# A nanobody interface with a bacterial polyketide cyclase

The target is a bacterial polyketide cyclase: MPNVRLEENKQTVLAFYQAAINDKDHDAASKLLDHHYVQHNPRIADGLEGFREFVETLKADFPHLRAEVKRIFAEGDHVIAHVHGVRVPGGPETAIVDIFRLEEGRIAEHWDVMQQVPDEARNQNGMF

The starting nanobody, numbered sequentially along its chain, is: EVQLVESGGGLVQPGGSLRLSCAASGFTLSYFAMSWVRQAPGKGLEWIGRISKRGDTDYNPSLKSLVTISRDNSKNTLYLQMNSLRAEDTATYYCAKEISDFFFDPEEEGKLAYWGQGTTVTVSS

Folding the sequences together gives this model.
């Protein structure tokens, strides 16, 4: 069933956010990654080694960072998530769009764009 | 659980040399840029220099002839070599960890997020 695979891929990405970002557990999160994991964020080194460095960076500098997935979509072997990142309660907030490609139920490739949530806005709707 | 512990300070005569150590725990030293900073009695903080994640060093121009920063990743330890010491080099010396630039935030760029307790160097006859 195509819809079952799409839903399974979304669930894998949700589990990845919990393990990698919210729990900052690189061992648990790495189990969700393909062995040939490819990273396109220029601030993160490639591969599984780069992923471990990234999670250690979060633990050291952003220990309270939480990611809340606001919207998630799946099509083909790709998942797109609209994410609210909060570094500390009441602190800086980031709007993130992540794109993942999955291969045989594992995250194989990642892209993102990020924007800081500004202090002022021309409307009252928020970014989420 | 990020900790930085400086050591190697003490009394040294003018013209002497000293190597300070900064033992890091709770994080992998080579994943971050690191700095040395000093504070002479009754003075403000003075930045000495930094070492980048890749190992490139950059120094305060007024101190560059006197100091060398290095690290040993296998020991998770940062070093400051000081030579030709003068009385004005009497200070408490701190190592500090830069915050990551992951969020691409100009207000956070280059900030020193964690500091050690310091080690005191006294240069006196």
């Amino acid at each position: 069933m195509p819809n079952v695979r799409l839903e399974e891929n979304k669930q894998t990405v949700l589990a990845f956010y919990q393990a990698a970002i919210n729990d900052k557990d690189h061992d648990a999160a790495s189990k969700l990654l393909d062995h040939h994991y490819v990273q396109h964020n220029p601030r993160i080194a490639d591969g599984l080694e780069g992923f471990r460095e990234f999670v250690e960076t979060l633990k050291a500098d952003f220990p309270h960072l939480r990611a809340e997935v606001k919207r998630i979509f799946a099509e083909g072997d790709h998942v797109i998530a609209h994410v609210h990142g909060v570094r500390v309660p009441g602190g800086p907030e980031t709007a993130i769009v992540d794109i993942f490609r999955l291969e045989e139920g594992r995250i194989a490739e990642h892209w993102d764009v990020m924007q800081q949530v500004p202090d002022e806005a021309r409307n009252q709707n928020g970014m989420f | 659980e990020v900790q930085l512990v400086e050591s190697g300070g003490g009394l040294v005569q003018p013209g002497g040399s000293l190597r300070l150590s900064c033992a890091a725990s709770g994080f992998t030293l080579s994943y971050f840029a690191m700095s040395w900073v000093r504070q002479a009695p009754g003075k403000g903080l003075e930045w000495i220099g930094r070492i980048s994640k890749r190992g490139d060093t950059d120094y305060n121009p007024s101190l560059k002839s006197l100091v060398t920063i290095s690290r040993d990743n296998s020991k998770n330890t940062l070093y400051l070599q000081m030579n030709s010491l003068r009385a004005e080099d009497t200070a408490t010396y701190y190592c500090a960890k830069e915050i990551s630039d992951f969020f691409f935030d100009p207000e956070e760029e280059g900030k020193l997020a964690y500091w050690g307790q310091g080690t005191t160097v006294t240069v006196s006859s």

All structures and outcomes described here are computed rather than measured by experiment.

## CDR1 and the acidic helical surface

Trial 1 replaces T with I at position 28 and Y with D at position 31, and the binder is predicted to bind much less strongly. Originally, binder Y31 rests against target E53 and E56, while binder T28 only grazes E56. The variant cannot be placed reliably. An aspartate beside two glutamates plausibly causes repulsion, although neither replacement is tested alone.

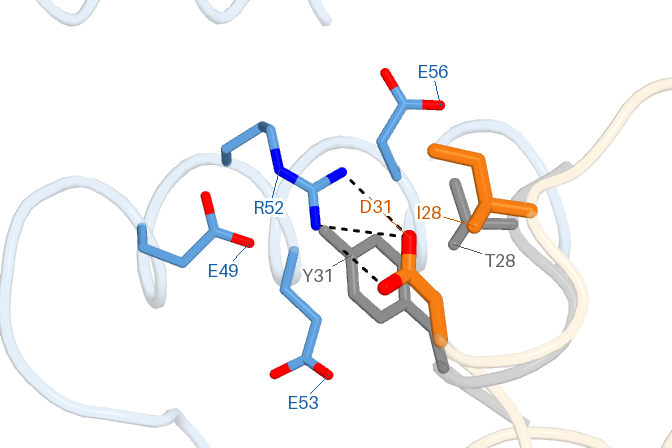
Y to D at position 31 and T to I at position 28 (old side chains gray, new orange) are shown with target E49, R52, E53 and E56 (blue). Dashes in these pictures mark polar contacts in a single prediction; some don't hold up in repeat predictions, and the text doesn't count them.

In trial 2, changing Y to E at position 31 and K to H at position 97 seems to hurt predicted binding severely. No dependable pose emerges. Binder K97 normally forms a salt bridge with target D61, which a shorter, mostly neutral histidine is unlikely to preserve, and position 31 again brings negative charge toward the target's glutamates.

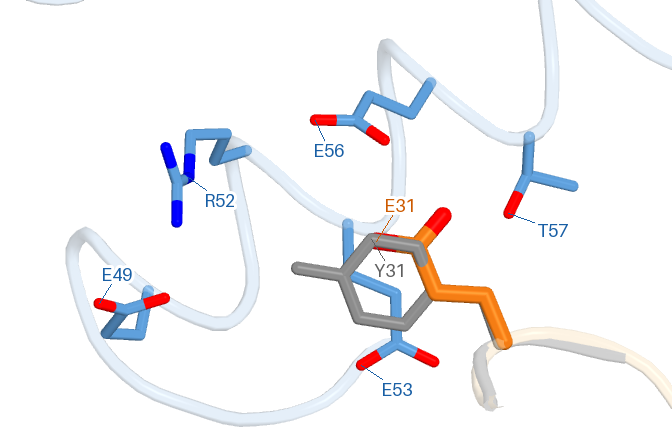
Y to E at position 31 is laid onto the earlier pose, beside target E53, E56 and T57.

## The surface around target T57 and F62

Trial 3 combines I to F at position 99, F to P at position 102 and Y to T at position 114, and is likely a setback for modelled binding. Binder F99 still lies against target D61 and F62. P102 keeps target F54 but exchanges I44 and M114 for F62, and T114 loses the hydrogen bond to the backbone of target A60. Binder F103 also leaves target T94, so the cost has several possible sources.

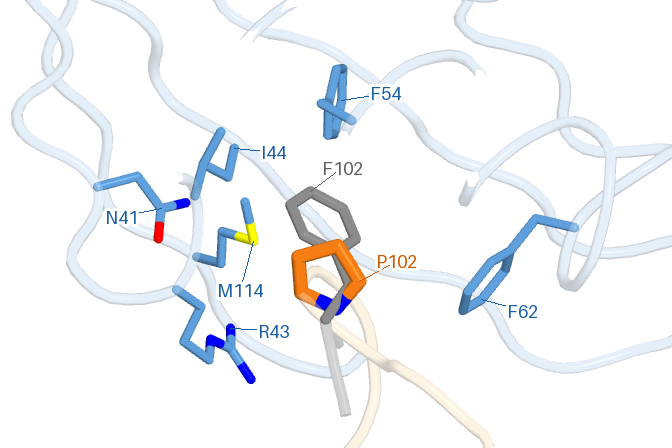
F to P at position 102 is shown with target I44, F54, F62 and M114.

With F to H at position 32, in trial 4, recognition of the target is expected to improve. The phenylalanine touches target T57 and A60, the histidine only T57. Elsewhere, binder S100 gains a hydrogen bond to target D61, and binder F102 trades target M114 for T57 and L58. The smaller, more polar ring may let CDR3 settle against the helix. H32 is carried forward.

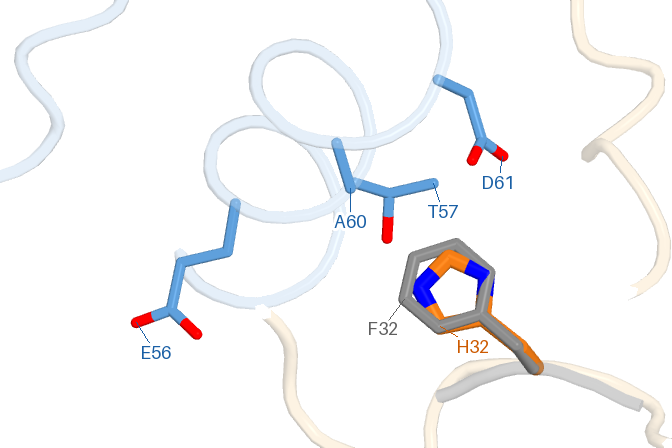
F to H at position 32 is shown with target E56, T57, A60 and D61.

Trial 5, K to N at position 97, is predicted to bind far more loosely than the best design so far. The salt bridge with target D61 becomes a hydrogen bond, and new packing between binder Y114 and target A60 does not compensate. This single replacement suggests that D61 needs a charged partner here, with polarity alone being insufficient.

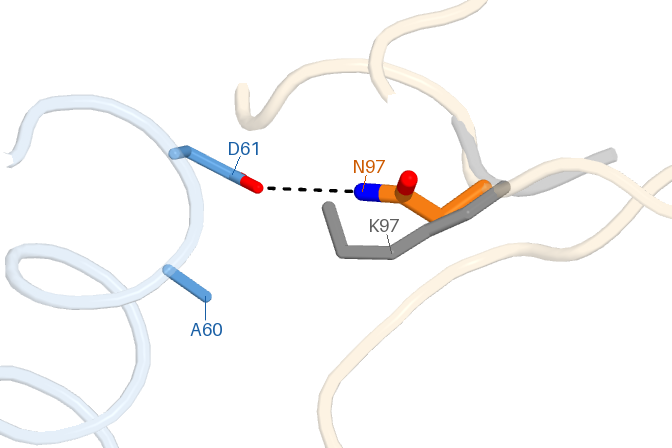
K to N at position 97 is shown with target A60 and D61.

## The hydrophobic centre of CDR3

Edited by I to V at position 99 and F to N at position 102, the binder of trial 6 is expected to bind much less strongly. V99 retains target F62 but loses D61. Whereas binder F102 spans target R43, I44, F54, T57 and L58, asparagine reaches only F62, and binder F103 loses target R87 and T94. A small amide probably suits this largely nonpolar patch poorly, though the shorter valine may contribute.

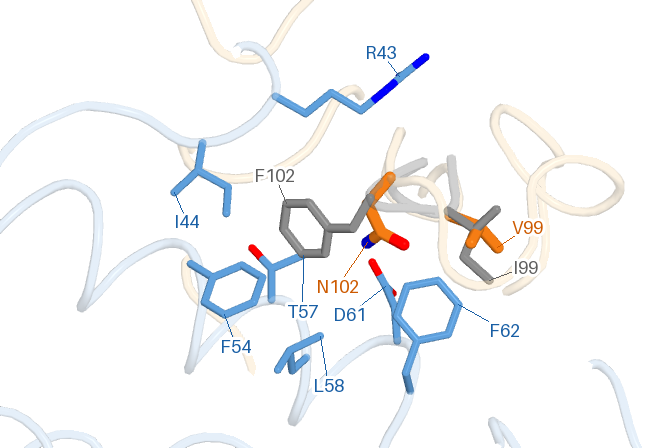
F to N at position 102 and I to V at position 99 are shown with target I44, F54, D61 and F62.

Trial 7 changes K to R at position 97, F to W at position 102 and F to H at position 103, which seems to hurt computed binding greatly. The variant has no trustworthy pose. Beforehand, binder F103 nestles among target F62, L65, R87 and T94, with a backbone hydrogen bond to Q116. Histidine is less hydrophobic, and tryptophan and arginine may crowd their sites, but these effects cannot be separated.

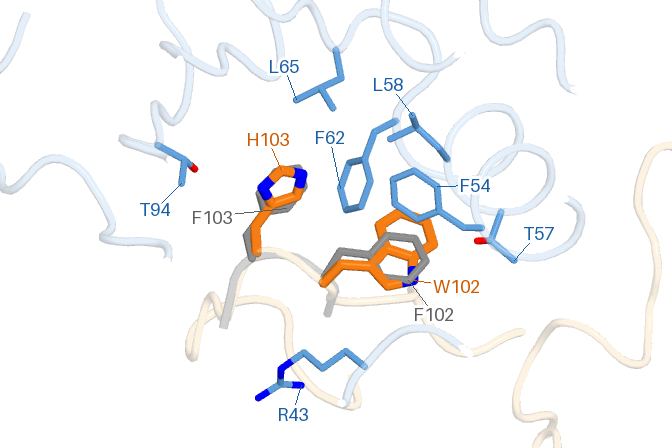
F to W at position 102 and F to H at position 103 are shown with target F54, F62, L65 and T94.

## Polar contacts of CDR1 and CDR3

In trial 8, Y to H at position 31 hinders predicted binding. Histidine keeps the contact with target E53 but loses E56, and the salt bridge between binder K53 and target E53 disappears. Tyrosine's longer reach may help seat the neighbouring loop as well as its own.

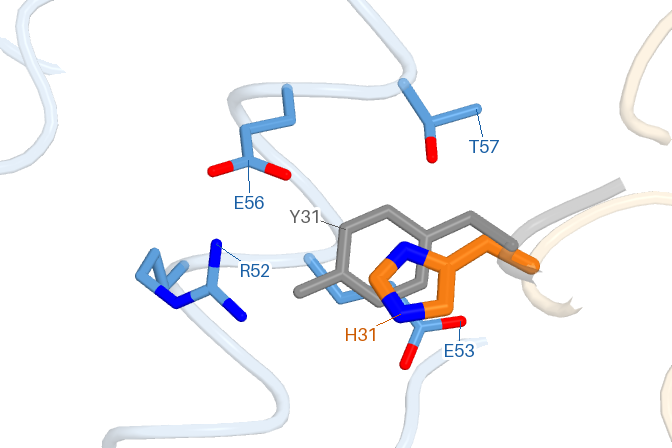
Y to H at position 31 is shown with target R52, E53, E56 and T57.

Trial 9 combines T to N at position 28, S to L at position 100 and D to W at position 101, and is predicted to be a major setback. In the best design so far, binder T28 hydrogen-bonds to target E56, binder S100 bonds twice to target D61, and binder D101 holds target R43 through a salt bridge and a backbone hydrogen bond. The variant's placement is uncertain, but leucine and tryptophan cannot supply the lost hydroxyl and charge.

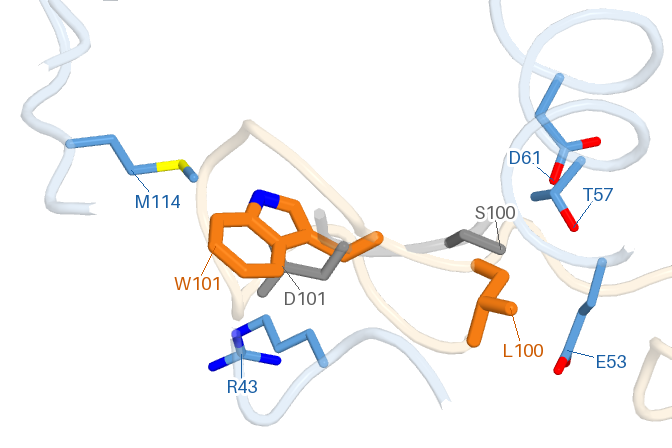
S to L at position 100 and D to W at position 101 are shown with target R43, T57 and D61.

With K to I at position 97, in trial 10, recognition is expected to deteriorate sharply. No reliable complex is obtained. Isoleucine cannot replace lysine's salt bridge with target D61, which supports the inference from asparagine that this charge pair anchors the binder.

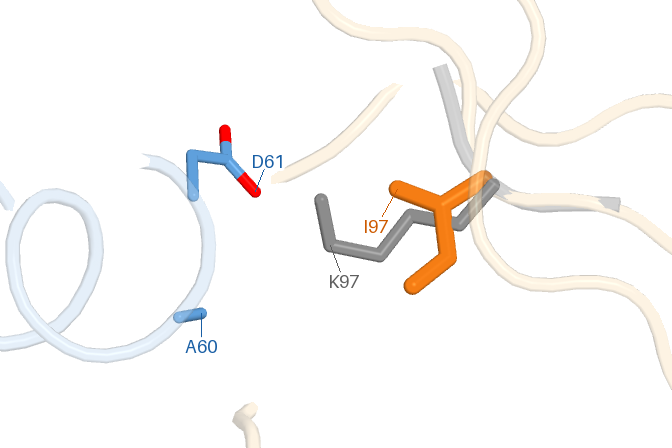
K to I at position 97 is laid onto the earlier pose, beside target A60 and D61.

Trial 11, Y to T at position 31 with F to Y at position 102, is modelled as far looser than the best design so far. Binder T31 only brushes target E53, and binder K53 again loses its salt bridge. Y102 keeps target I44 and F54 and makes a backbone hydrogen bond to R43, but leaves T57 and L58. Binder F104 also loses target P42. Either the missing ring at 31 or the added hydroxyl at 102 could be responsible.

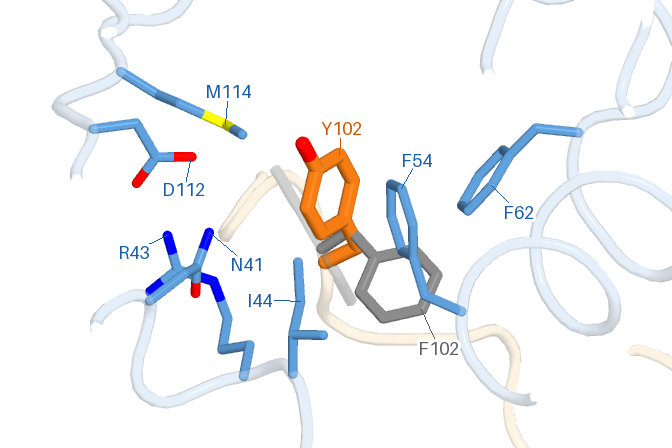
F to Y at position 102 is shown with target R43, I44, F54 and F62.

## CDR3 beside target D61

Edited by S to P at position 100, the binder of trial 12 is predicted to bind less strongly. Proline lies against target T57, D61 and F62, but both hydrogen bonds to D61 vanish. It has neither a hydroxyl nor a backbone NH, and its packing apparently cannot make up the difference.

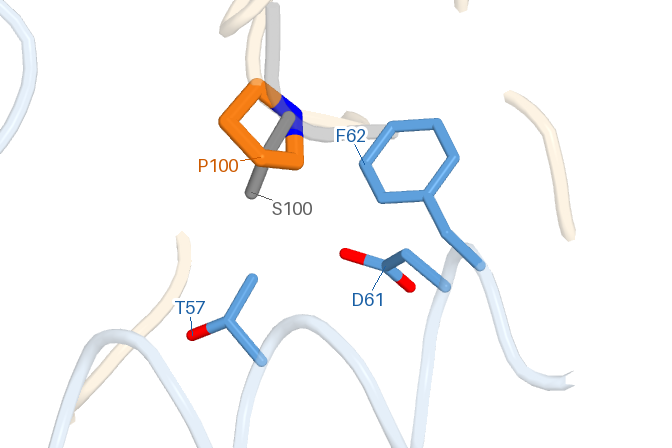
S to P at position 100 is shown with target T57, D61 and F62.

In trial 13, I to L at position 99 seems to help predicted binding. Both isomers touch target D61 and F62, so the contacts do not explain the gain. Leucine, which branches farther from the backbone, may simply fit more comfortably. L99 is retained alongside H32.

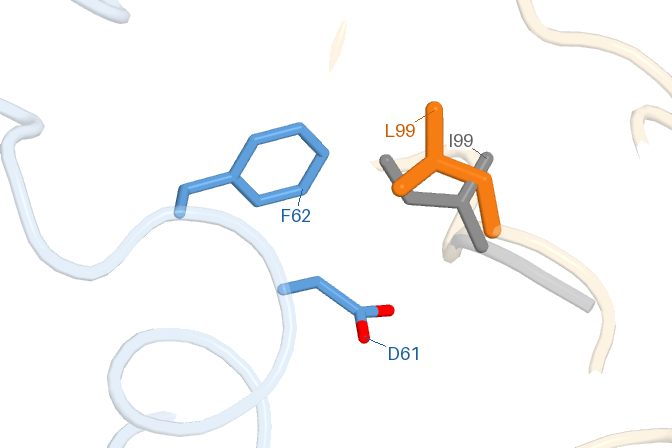
I to L at position 99 is shown with target D61 and F62.

## The nonpolar patch and its rim

In trial 14, T to I at position 28 together with F to I at position 102 helps modelled binding. Binder T28 by now lacks a stable contact, and I28 only skims target R52 and E56. I102 keeps target F54 and gains F62 while giving up R43, I44, T57 and L58, and binder E108 leaves target F62. A compact hydrophobe may fit well against the two aromatic rings, although neither replacement can be credited alone. Both are carried forward.

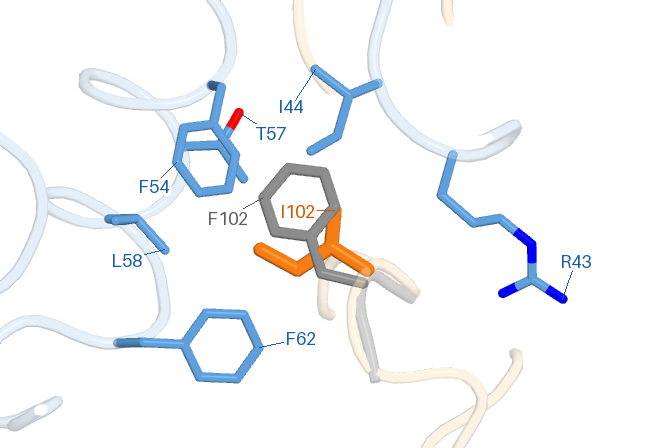
F to I at position 102 is shown with target I44, F54, L58 and F62.

Trial 15 combines R to S at position 54, F to G at position 104 and Y to A at position 114, and is likely an improvement in computed binding. Neither residue at binder position 54 holds a lasting contact. F104 covers target N41, P42 and R43, whereas glycine scarcely reaches R43, and A114 gives up target A60 and D61. Meanwhile, binder I102 gains target T57 and binder E108 regains target F62. Trimming peripheral bulk may let the centre seat better. All three replacements are kept.

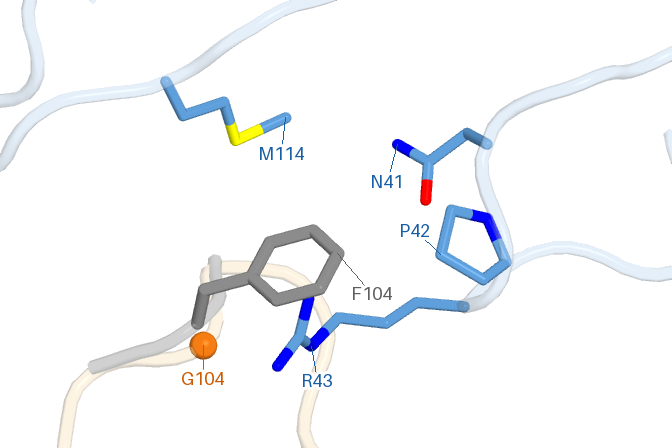
F to G at position 104 is shown with target N41, P42, R43 and M114.

## The interface as a whole

The best design overall, from trial 15, has a confidently modelled interface and is predicted to bind far better than the start. It carries I28, H32, S54, L99, I102, G104 and A114.

Its sequence is: EVQLVESGGGLVQPGGSLRLSCAASGFILSYHAMSWVRQAPGKGLEWIGRISKSGDTDYNPSLKSLVTISRDNSKNTLYLQMNSLRAEDTATYYCAKELSDIFGDPEEEGKLAAWGQGTTVTVSS

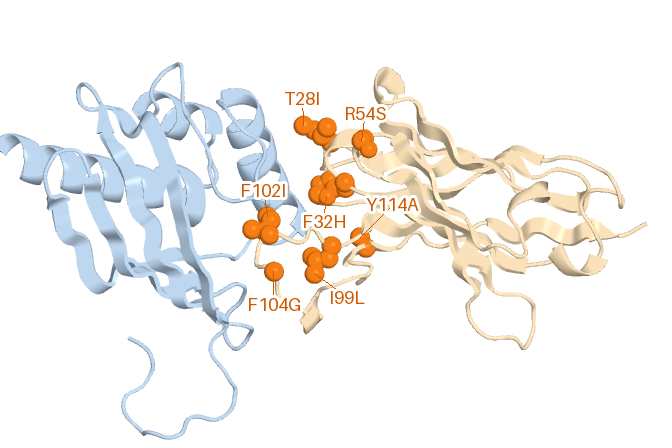
The final complex shows the target in pale blue and the binder in pale orange, with side chains that differ from the start as orange spheres.

The predictions favor a hydrophobic CDR3 centre surrounded by matched polar groups. Binder L99, I102 and F103 gather around target F62, with I102 also meeting target F54. Target D61 is best served by lysine at binder position 97 and serine at 100. In the final model, binder D101 pairs with target R43, and binder D105 and E108 with target R87, although none of these acids is tested alone. In CDR1, the predictions favor tyrosine at 31 and histidine at 32, while positions 104 and 114 of CDR3 can be small.

The clearest things to avoid are removing the charge at binder position 97, the hydrogen bonds at 100 or the tyrosine at 31. Combined replacements also argue, less firmly, against acids at 31 and against proline, polar or oversized side chains at 102.